# Designing a minibinder against a Bacteroides BFN domain-containing protein

Target, the BFN domain-containing protein: MSSEIELHIKQVYESQSKVGAYSLLLEENKGKRRQIPIIIGEKEAHSIICAINEIPNSRPLTHDLMISCFDFLEAKISKILIYKVISGVYYSYIYLNKGDQYTRIDARTSDAIALAIRLNTPIFIEEEILNQESVEIVLDEDSDEDKSSGNPEYITFGMEISEKDKLENQLKEAIQKENYELASILRDQIADLEK

Starting binder: MSEEEKIKEEQLEELIRKVREVARKFGLSEEQIEEGLEAYSKPLIELVYDEDGEGYEDIDFSEPREFLRKNGIDVKKFMAVLFVALFMR

Co-folded model of the target and the binder:
């Protein structure tokens, strides 16, 4: 039986080469800090970013709706496990408890993570997958001599960006993609911060 | 050619240019770069031409990774090259 390794979200990167493509970068909590990137779409990234930043939405997202359904049905998520990879495609289980009953549900890894963040549920991966798929994501310009300065590209959507800067970046993206409903919500949120 | 196809074709050309630039920084030879780009052409096209992004988690990298292994090209290095080309700078 392989070990299960606990992960956290290190960062969400937006592609500068393909509008609407994002990478979800997962990192090992302890030890070698191995990293796994997963390419996801804008809808998946938006849900994850909203959860990470605790951004309230005027209407529930799909993952908010799912949690409401679990609450009504008295089903609780105990953990997420990334259990299989086939050619770069990641497979996850959502582990559910309802009373004395236990089950697991197959899910896309992006959906499992979106739920896990909202519920503060631990995220695990089978160690053999981490060994096979981890990559080194450090450019030679920044990796050897000056790690204190940070690479601006690494923190574009990281937790170190101020809340206002995060909202302003999201607003620019919403306008660029002509999502004016989201843009209006973000403008209102930015205005509230400036009060 | 439609305006949508022109935009996607330009995006693909830009991505390929970035892959070459990054791969050179990682020390890959020009031959390794061209072989890797040819092997990855199908999944890169899938990425660029997927309009709504719903298939991004399902992009299949098995064929290009196997090609790199058989030809002695470092698979993890090329994976890192692609990540940097897509998501950094």

Every structure and every effect on binding described here was predicted by computer, not measured.

## Helix 4 and the central loop

The first mutant, Ala80Leu, gave no clear predicted change. In the binder's helix 4, alanine had only grazed target Glu136, whereas leucine reached target Val135 and Met159. However, binder Met79 lost its contact with Val135, and other hydrophobic contacts switched partners, so the extra bulk seemed mainly to rearrange the packing. The starting design remained the current lead.

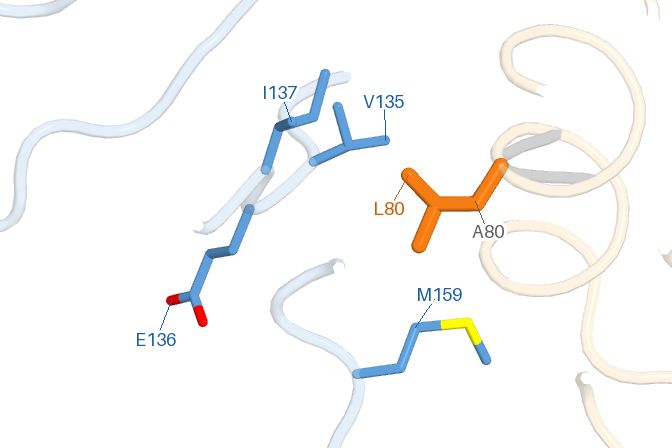
Ala80Leu near target Val135, Glu136 and Met159, with the old side chain gray, the new one orange and target residues blue. Throughout, dashed lines are the polar contacts of just the one model drawn; the description keeps to bonds found in a majority of the models.

Combining Glu54Asp, Ile59Leu and Leu86Phe produced a predicted loss, and the mutant was dropped. The shorter Asp54 in the binder's central loop no longer formed a salt bridge with target Lys43, while position 59 stayed marginal. In helix 4, Phe86 lay against target Ser15 and Ala21 but gave up leucine's backbone hydrogen bond to Ser15. Either missing bond could have mattered.

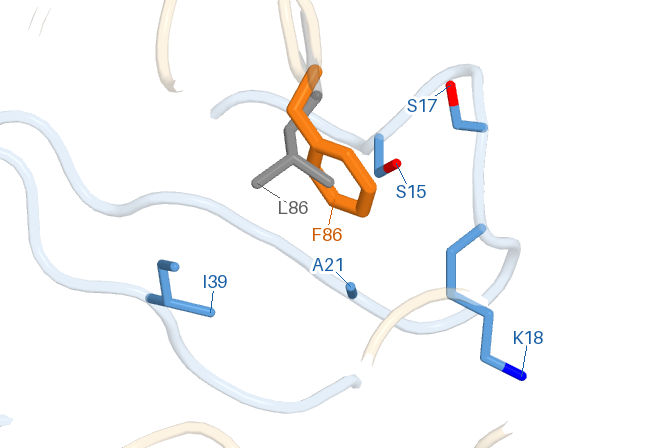
Leu86Phe beside target Ser15, Ser17 and Ala21.

Gln11Glu, Phe61Tyr and Met79Lys together brought a predicted gain and became the current lead. Binder Glu11 remained peripheral, and Tyr61 kept the existing backbone hydrogen bond with target Ser87. Met79 had simply rested against target Val135. Lys79 preserved that contact, reached Pro37, hydrogen-bonded to Tyr90 and the Glu133 backbone, and formed a salt bridge with Glu133. Lysine's hydrocarbon stem and charged tip plausibly suited this mixed surface, although the replacement was never tested alone.

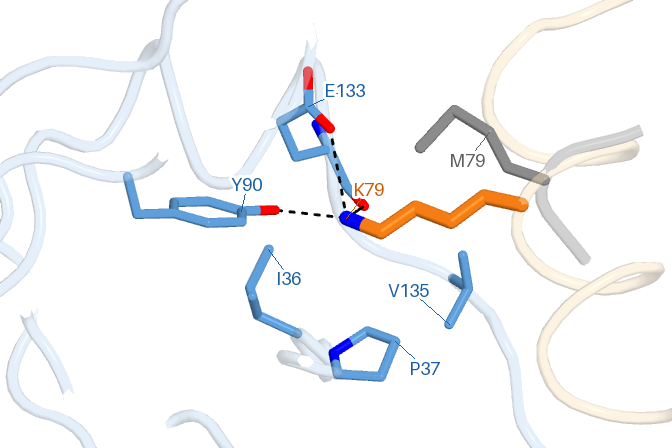
Met79Lys among target Pro37, Tyr90, Glu133 and Val135, with the old binder superimposed on the new pose.

A predicted loss followed from Asp52Glu, Glu57Asp and Lys76Ile, so none was kept. Binder position 52 made little contact either way. Asp57 retained glutamate's bonds to target Arg108 and Ser110, but lost its packing and sat near the similarly negative Glu44. Ile76 touched target Glu133 while forfeiting lysine's hydrogen bond to the Asn131 backbone. The binder also moved, and its new loop contacts apparently did not compensate.

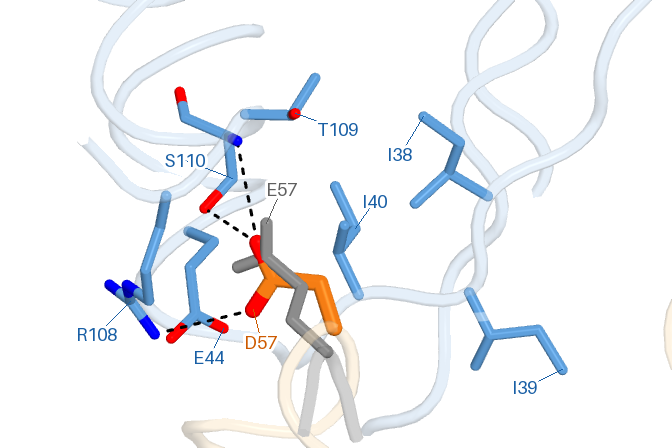
Glu57Asp near target Glu44, Arg108 and Ser110.

With Asp50Glu, Glu57Arg and Leu82Lys, the predicted loss was large, and the mutant was discarded. Its position on the target could not be modelled reliably. Binder Asp50 and Leu82 had contributed little direct contact, whereas Glu57 had paired with target Arg108. Putting another arginine there was a likely problem, though the other replacements could have contributed.

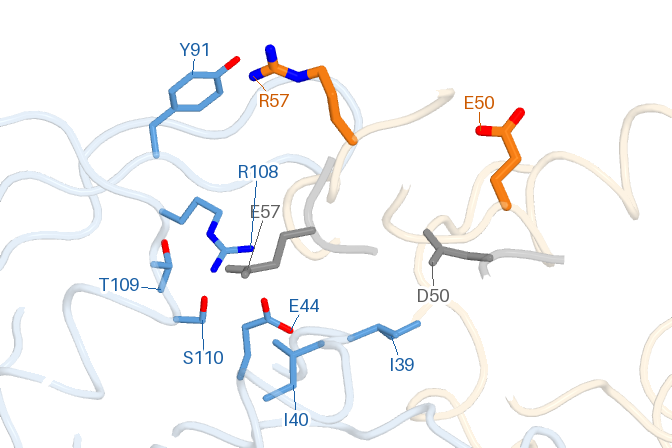
Glu57Arg and Asp50Glu, overlaid on the earlier design's pose, with target Glu44, Arg108 and Ser110.

## The C-terminal end and the loop around Tyr56

Met88Leu alone left predicted binding essentially unchanged and was not adopted. In the binder's tail, methionine had lain along target Thr156, Phe157 and Gly158, while leucine settled against Tyr13 and Leu139. One hydrophobic resting place appeared about as good as the other.

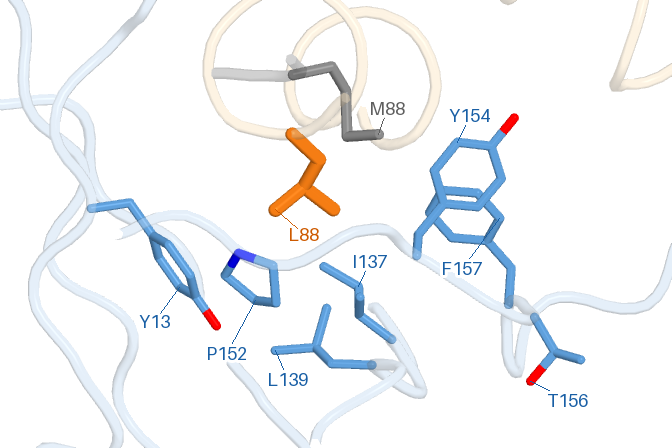
Met88Leu with target Tyr13, Leu139, Thr156 and Phe157.

The Tyr56Ile and Arg89Lys mutant showed a predicted loss and was set aside. Binder Tyr56 had covered target Ala21, Ile39, Ile40 and Gly41, and isoleucine no longer reached Gly41. Since the binder's terminal residue only brushed target Gln16 in either form, losing the broad aromatic ring was the likelier cause.

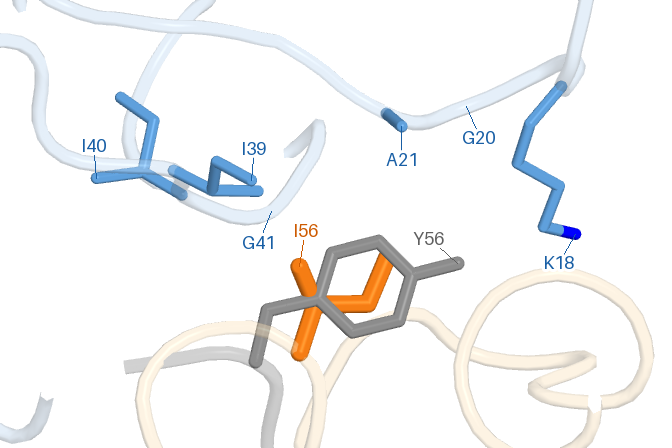
Tyr56Ile over target Ala21, Ile39, Ile40 and Gly41.

Pairing Tyr61Phe with Leu86Phe also ended in a predicted loss, leaving the current lead in place. Binder position 61 kept its backbone bond with target Ser87. Phe86 contacted target Ser15, Ser17 and Lys18, but its backbone bond with Gln16 disappeared, as did the one from binder Ala85 to Ser17. Both Phe86 mutants had thus lost backbone bonding here, suggesting that the ring fitted this polar loop poorly.

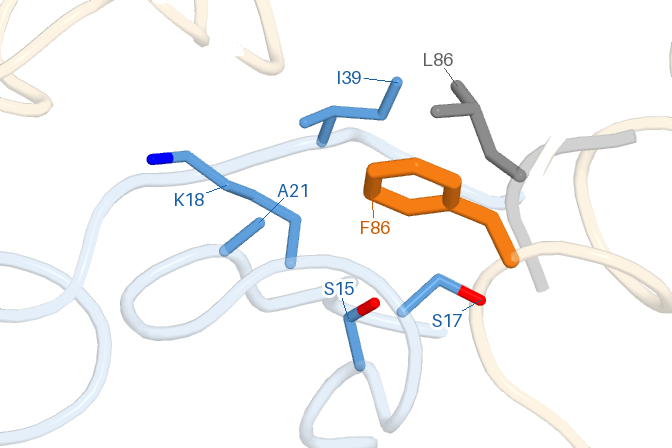
Leu86Phe against target Ser15, Ser17 and Lys18.

Glu11Ile, Tyr56Asn and Glu57Lys caused a large predicted loss and went no further. Binder Ile11 touched target Lys18, but the small, polar Asn56 only skimmed the surface that tyrosine had covered. Lys57 found a salt bridge with target Glu44, yet lost the Ser110 bonds and faced the positive Arg108. The binder shifted, breaking backbone bonds to target Ser17 and Ser87. As with Arg57, a positive charge seemed poorly suited here.

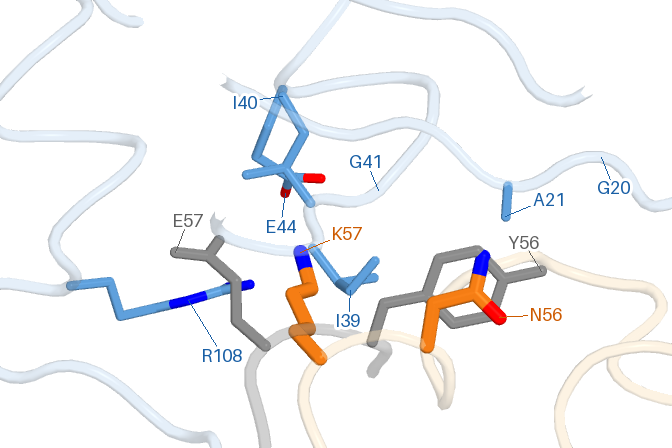
Glu57Lys and Tyr56Asn near target Ala21, Ile39, Glu44 and Arg108.

Another large predicted loss came with Leu47Lys, Leu82Gln and Met88Leu, which were rejected. No dependable binding arrangement emerged. Leu88 had been tolerated alone, which pointed toward the other replacements. Binder Leu47 and Leu82 had made little or no target contact, so polar residues in these helices may have disturbed the binder's own fold.

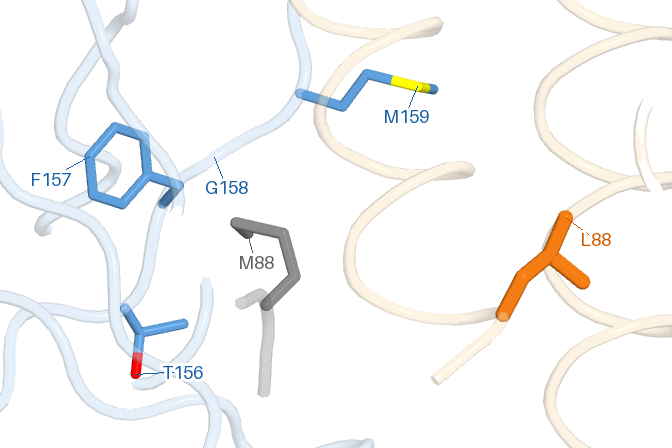
Met88Leu near target Thr156, Phe157 and Gly158, with the mutant overlaid on the earlier design's pose.

## Around the target's Ser17 and Lys18 loop

For Leu15Met, Asp50Ser and Asp58Lys, the result was a large predicted loss, and the current lead stood. None of these binder positions, in helix 1 and the central loop, had more than a glancing contact before or after. Nevertheless, the binder repositioned, with Tyr56 leaving target Ile39 and Ala85 losing its bond to target Ser17. The net charge became less negative, but the contacts did not reveal what triggered the movement.

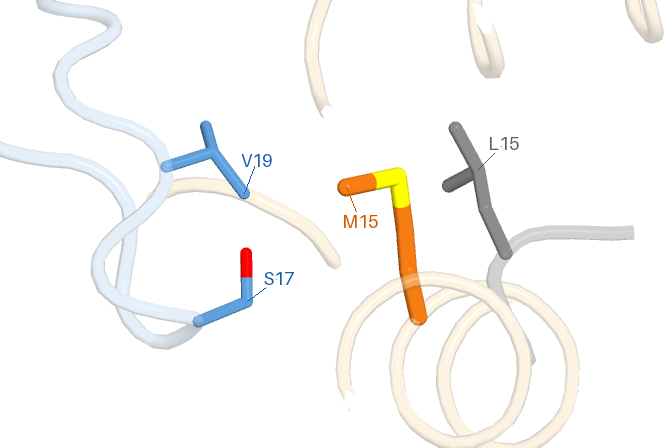
Leu15Met beside target Ser17 and Val19.

Tyr56Leu with Ala85Gly registered a predicted loss and was not retained. Binder Gly85 preserved the backbone bond to target Ser17, although glycine can destabilize a helix. Leu56 still touched target Ala21 and Ile40 but missed Ile39 and Gly41, and neighbouring binder Glu57 lost its salt bridge with Arg108. The tyrosine ring may therefore have both covered this patch and steadied the loop.

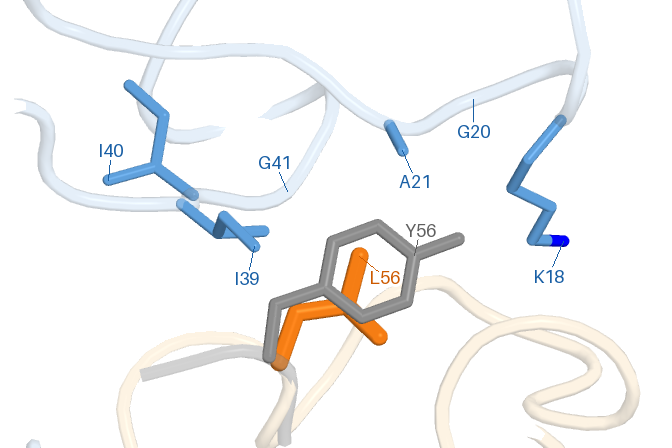
Tyr56Leu over target Ala21, Ile39, Ile40 and Gly41.

The single replacement Glu51Asp yielded a predicted gain and became the current lead. Neither side chain at this binder loop position made lasting contact with the target. Nearby, binder Leu47 now leaned against target Lys18, and binder Val48 formed a backbone hydrogen bond to it. The benefit was probably indirect, perhaps through the loop's shape.

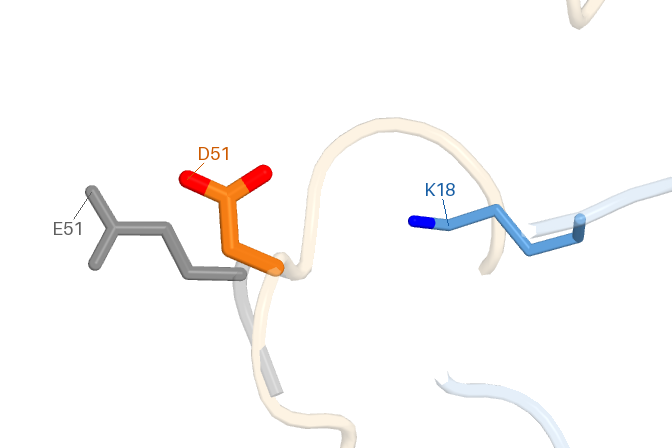
Glu51Asp with target Lys18.

The same shortening in helix 1, Glu14Asp, was neutral in the prediction and was not carried forward. Binder position 14 stayed clear of the target, and a new backbone bond from binder Asp50 to target Lys18 brought no evident advantage.

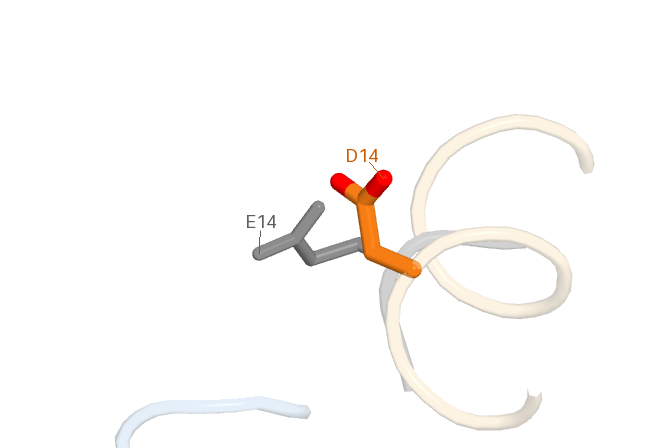
Glu14Asp, with no target residue close enough to be drawn.

Retested on the current lead, Met88Leu again made no appreciable predicted difference, so methionine stayed. Here binder Met88 had touched target Tyr13 and Ile137, and leucine kept only Tyr13. The tail's changing partners suggested a loosely specified hydrophobic contact.

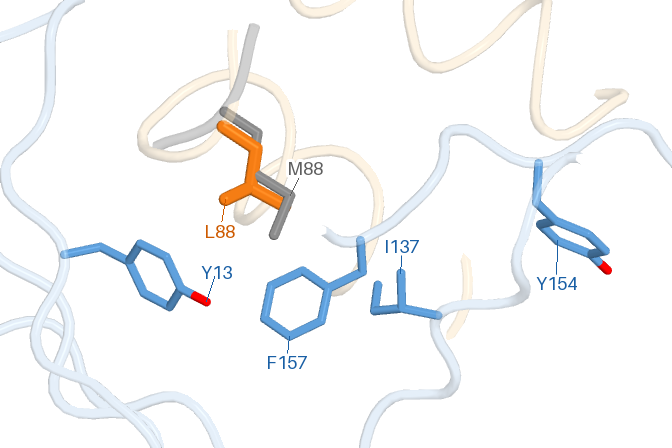
Met88Leu near target Tyr13, Ile137, Tyr154 and Phe157.

Val48Ile together with Ser62Gly delivered a predicted gain, and both were kept. In helix 2, binder Ile48 maintained the backbone bond to target Lys18 and added side-chain packing, plausibly against the lysine's hydrocarbon stem, while binder Leu47 withdrew. Position 62, in helix 3, remained marginal near target Ser87. Binder Ala80 also gained contact with target Val135, and binder Phe87 a backbone bond to Asn151. The two replacements' contributions could not be separated.

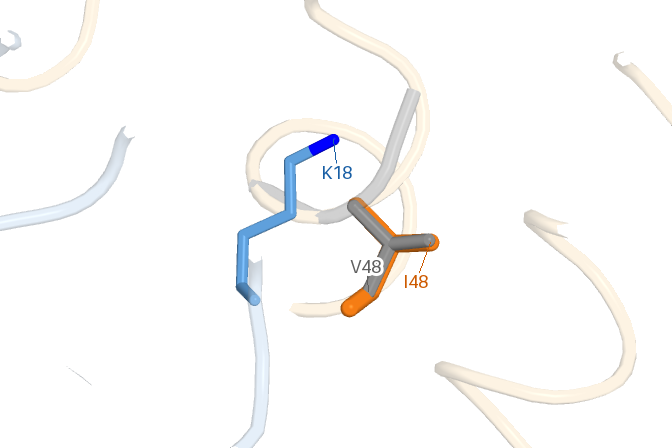
Val48Ile beside target Lys18.

## What this target wants from a binder

That last mutant was the best design overall, a large predicted gain over the start, with a confidently modelled interface. It carried Gln11Glu, Val48Ile, Glu51Asp, Phe61Tyr, Ser62Gly and Met79Lys.

Final binder: MSEEEKIKEEELEELIRKVREVARKFGLSEEQIEEGLEAYSKPLIELIYDDDGEGYEDIDYGEPREFLRKNGIDVKKFKAVLFVALFMR

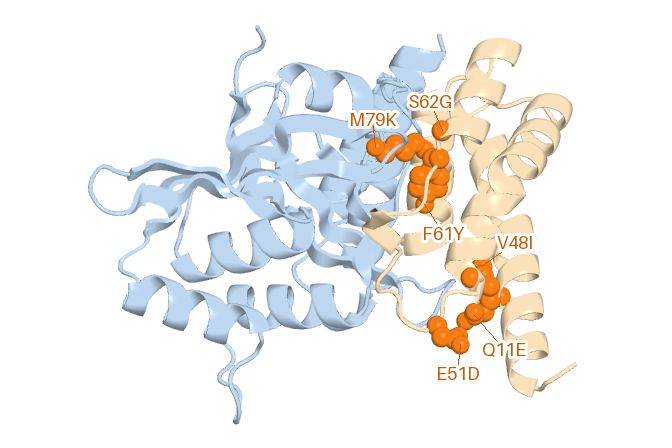
The final complex, with the target pale blue, the binder pale orange and side chains that differ from the start as orange spheres.

The predictions favored a broad aromatic at binder position 56 over target Ala21 and Ile39 through Gly41, next to a glutamate at 57 engaging target Arg108 and Ser110. In helix 4, they favored lysine at 79, spanning target Val135 and Glu133, and lysine at 76, bonding to the Asn131 backbone. Binder Phe83 and Phe87, never varied, supplied aromatic packing around target Tyr13 and Ser23.

Along target Ser15 through Lys18, the favored arrangement used backbone hydrogen bonds from binder Ala85, Leu86 and Ile48, with aspartate at 51 in the nearby loop. Binder position 80 accepted alanine or leucine, and 88 accepted methionine or leucine.

The replacements to avoid, all tested only in combinations, were smaller residues at binder position 56, aspartate or a positive charge at 57, phenylalanine at 86, and polar residues in place of Leu47 or Leu82.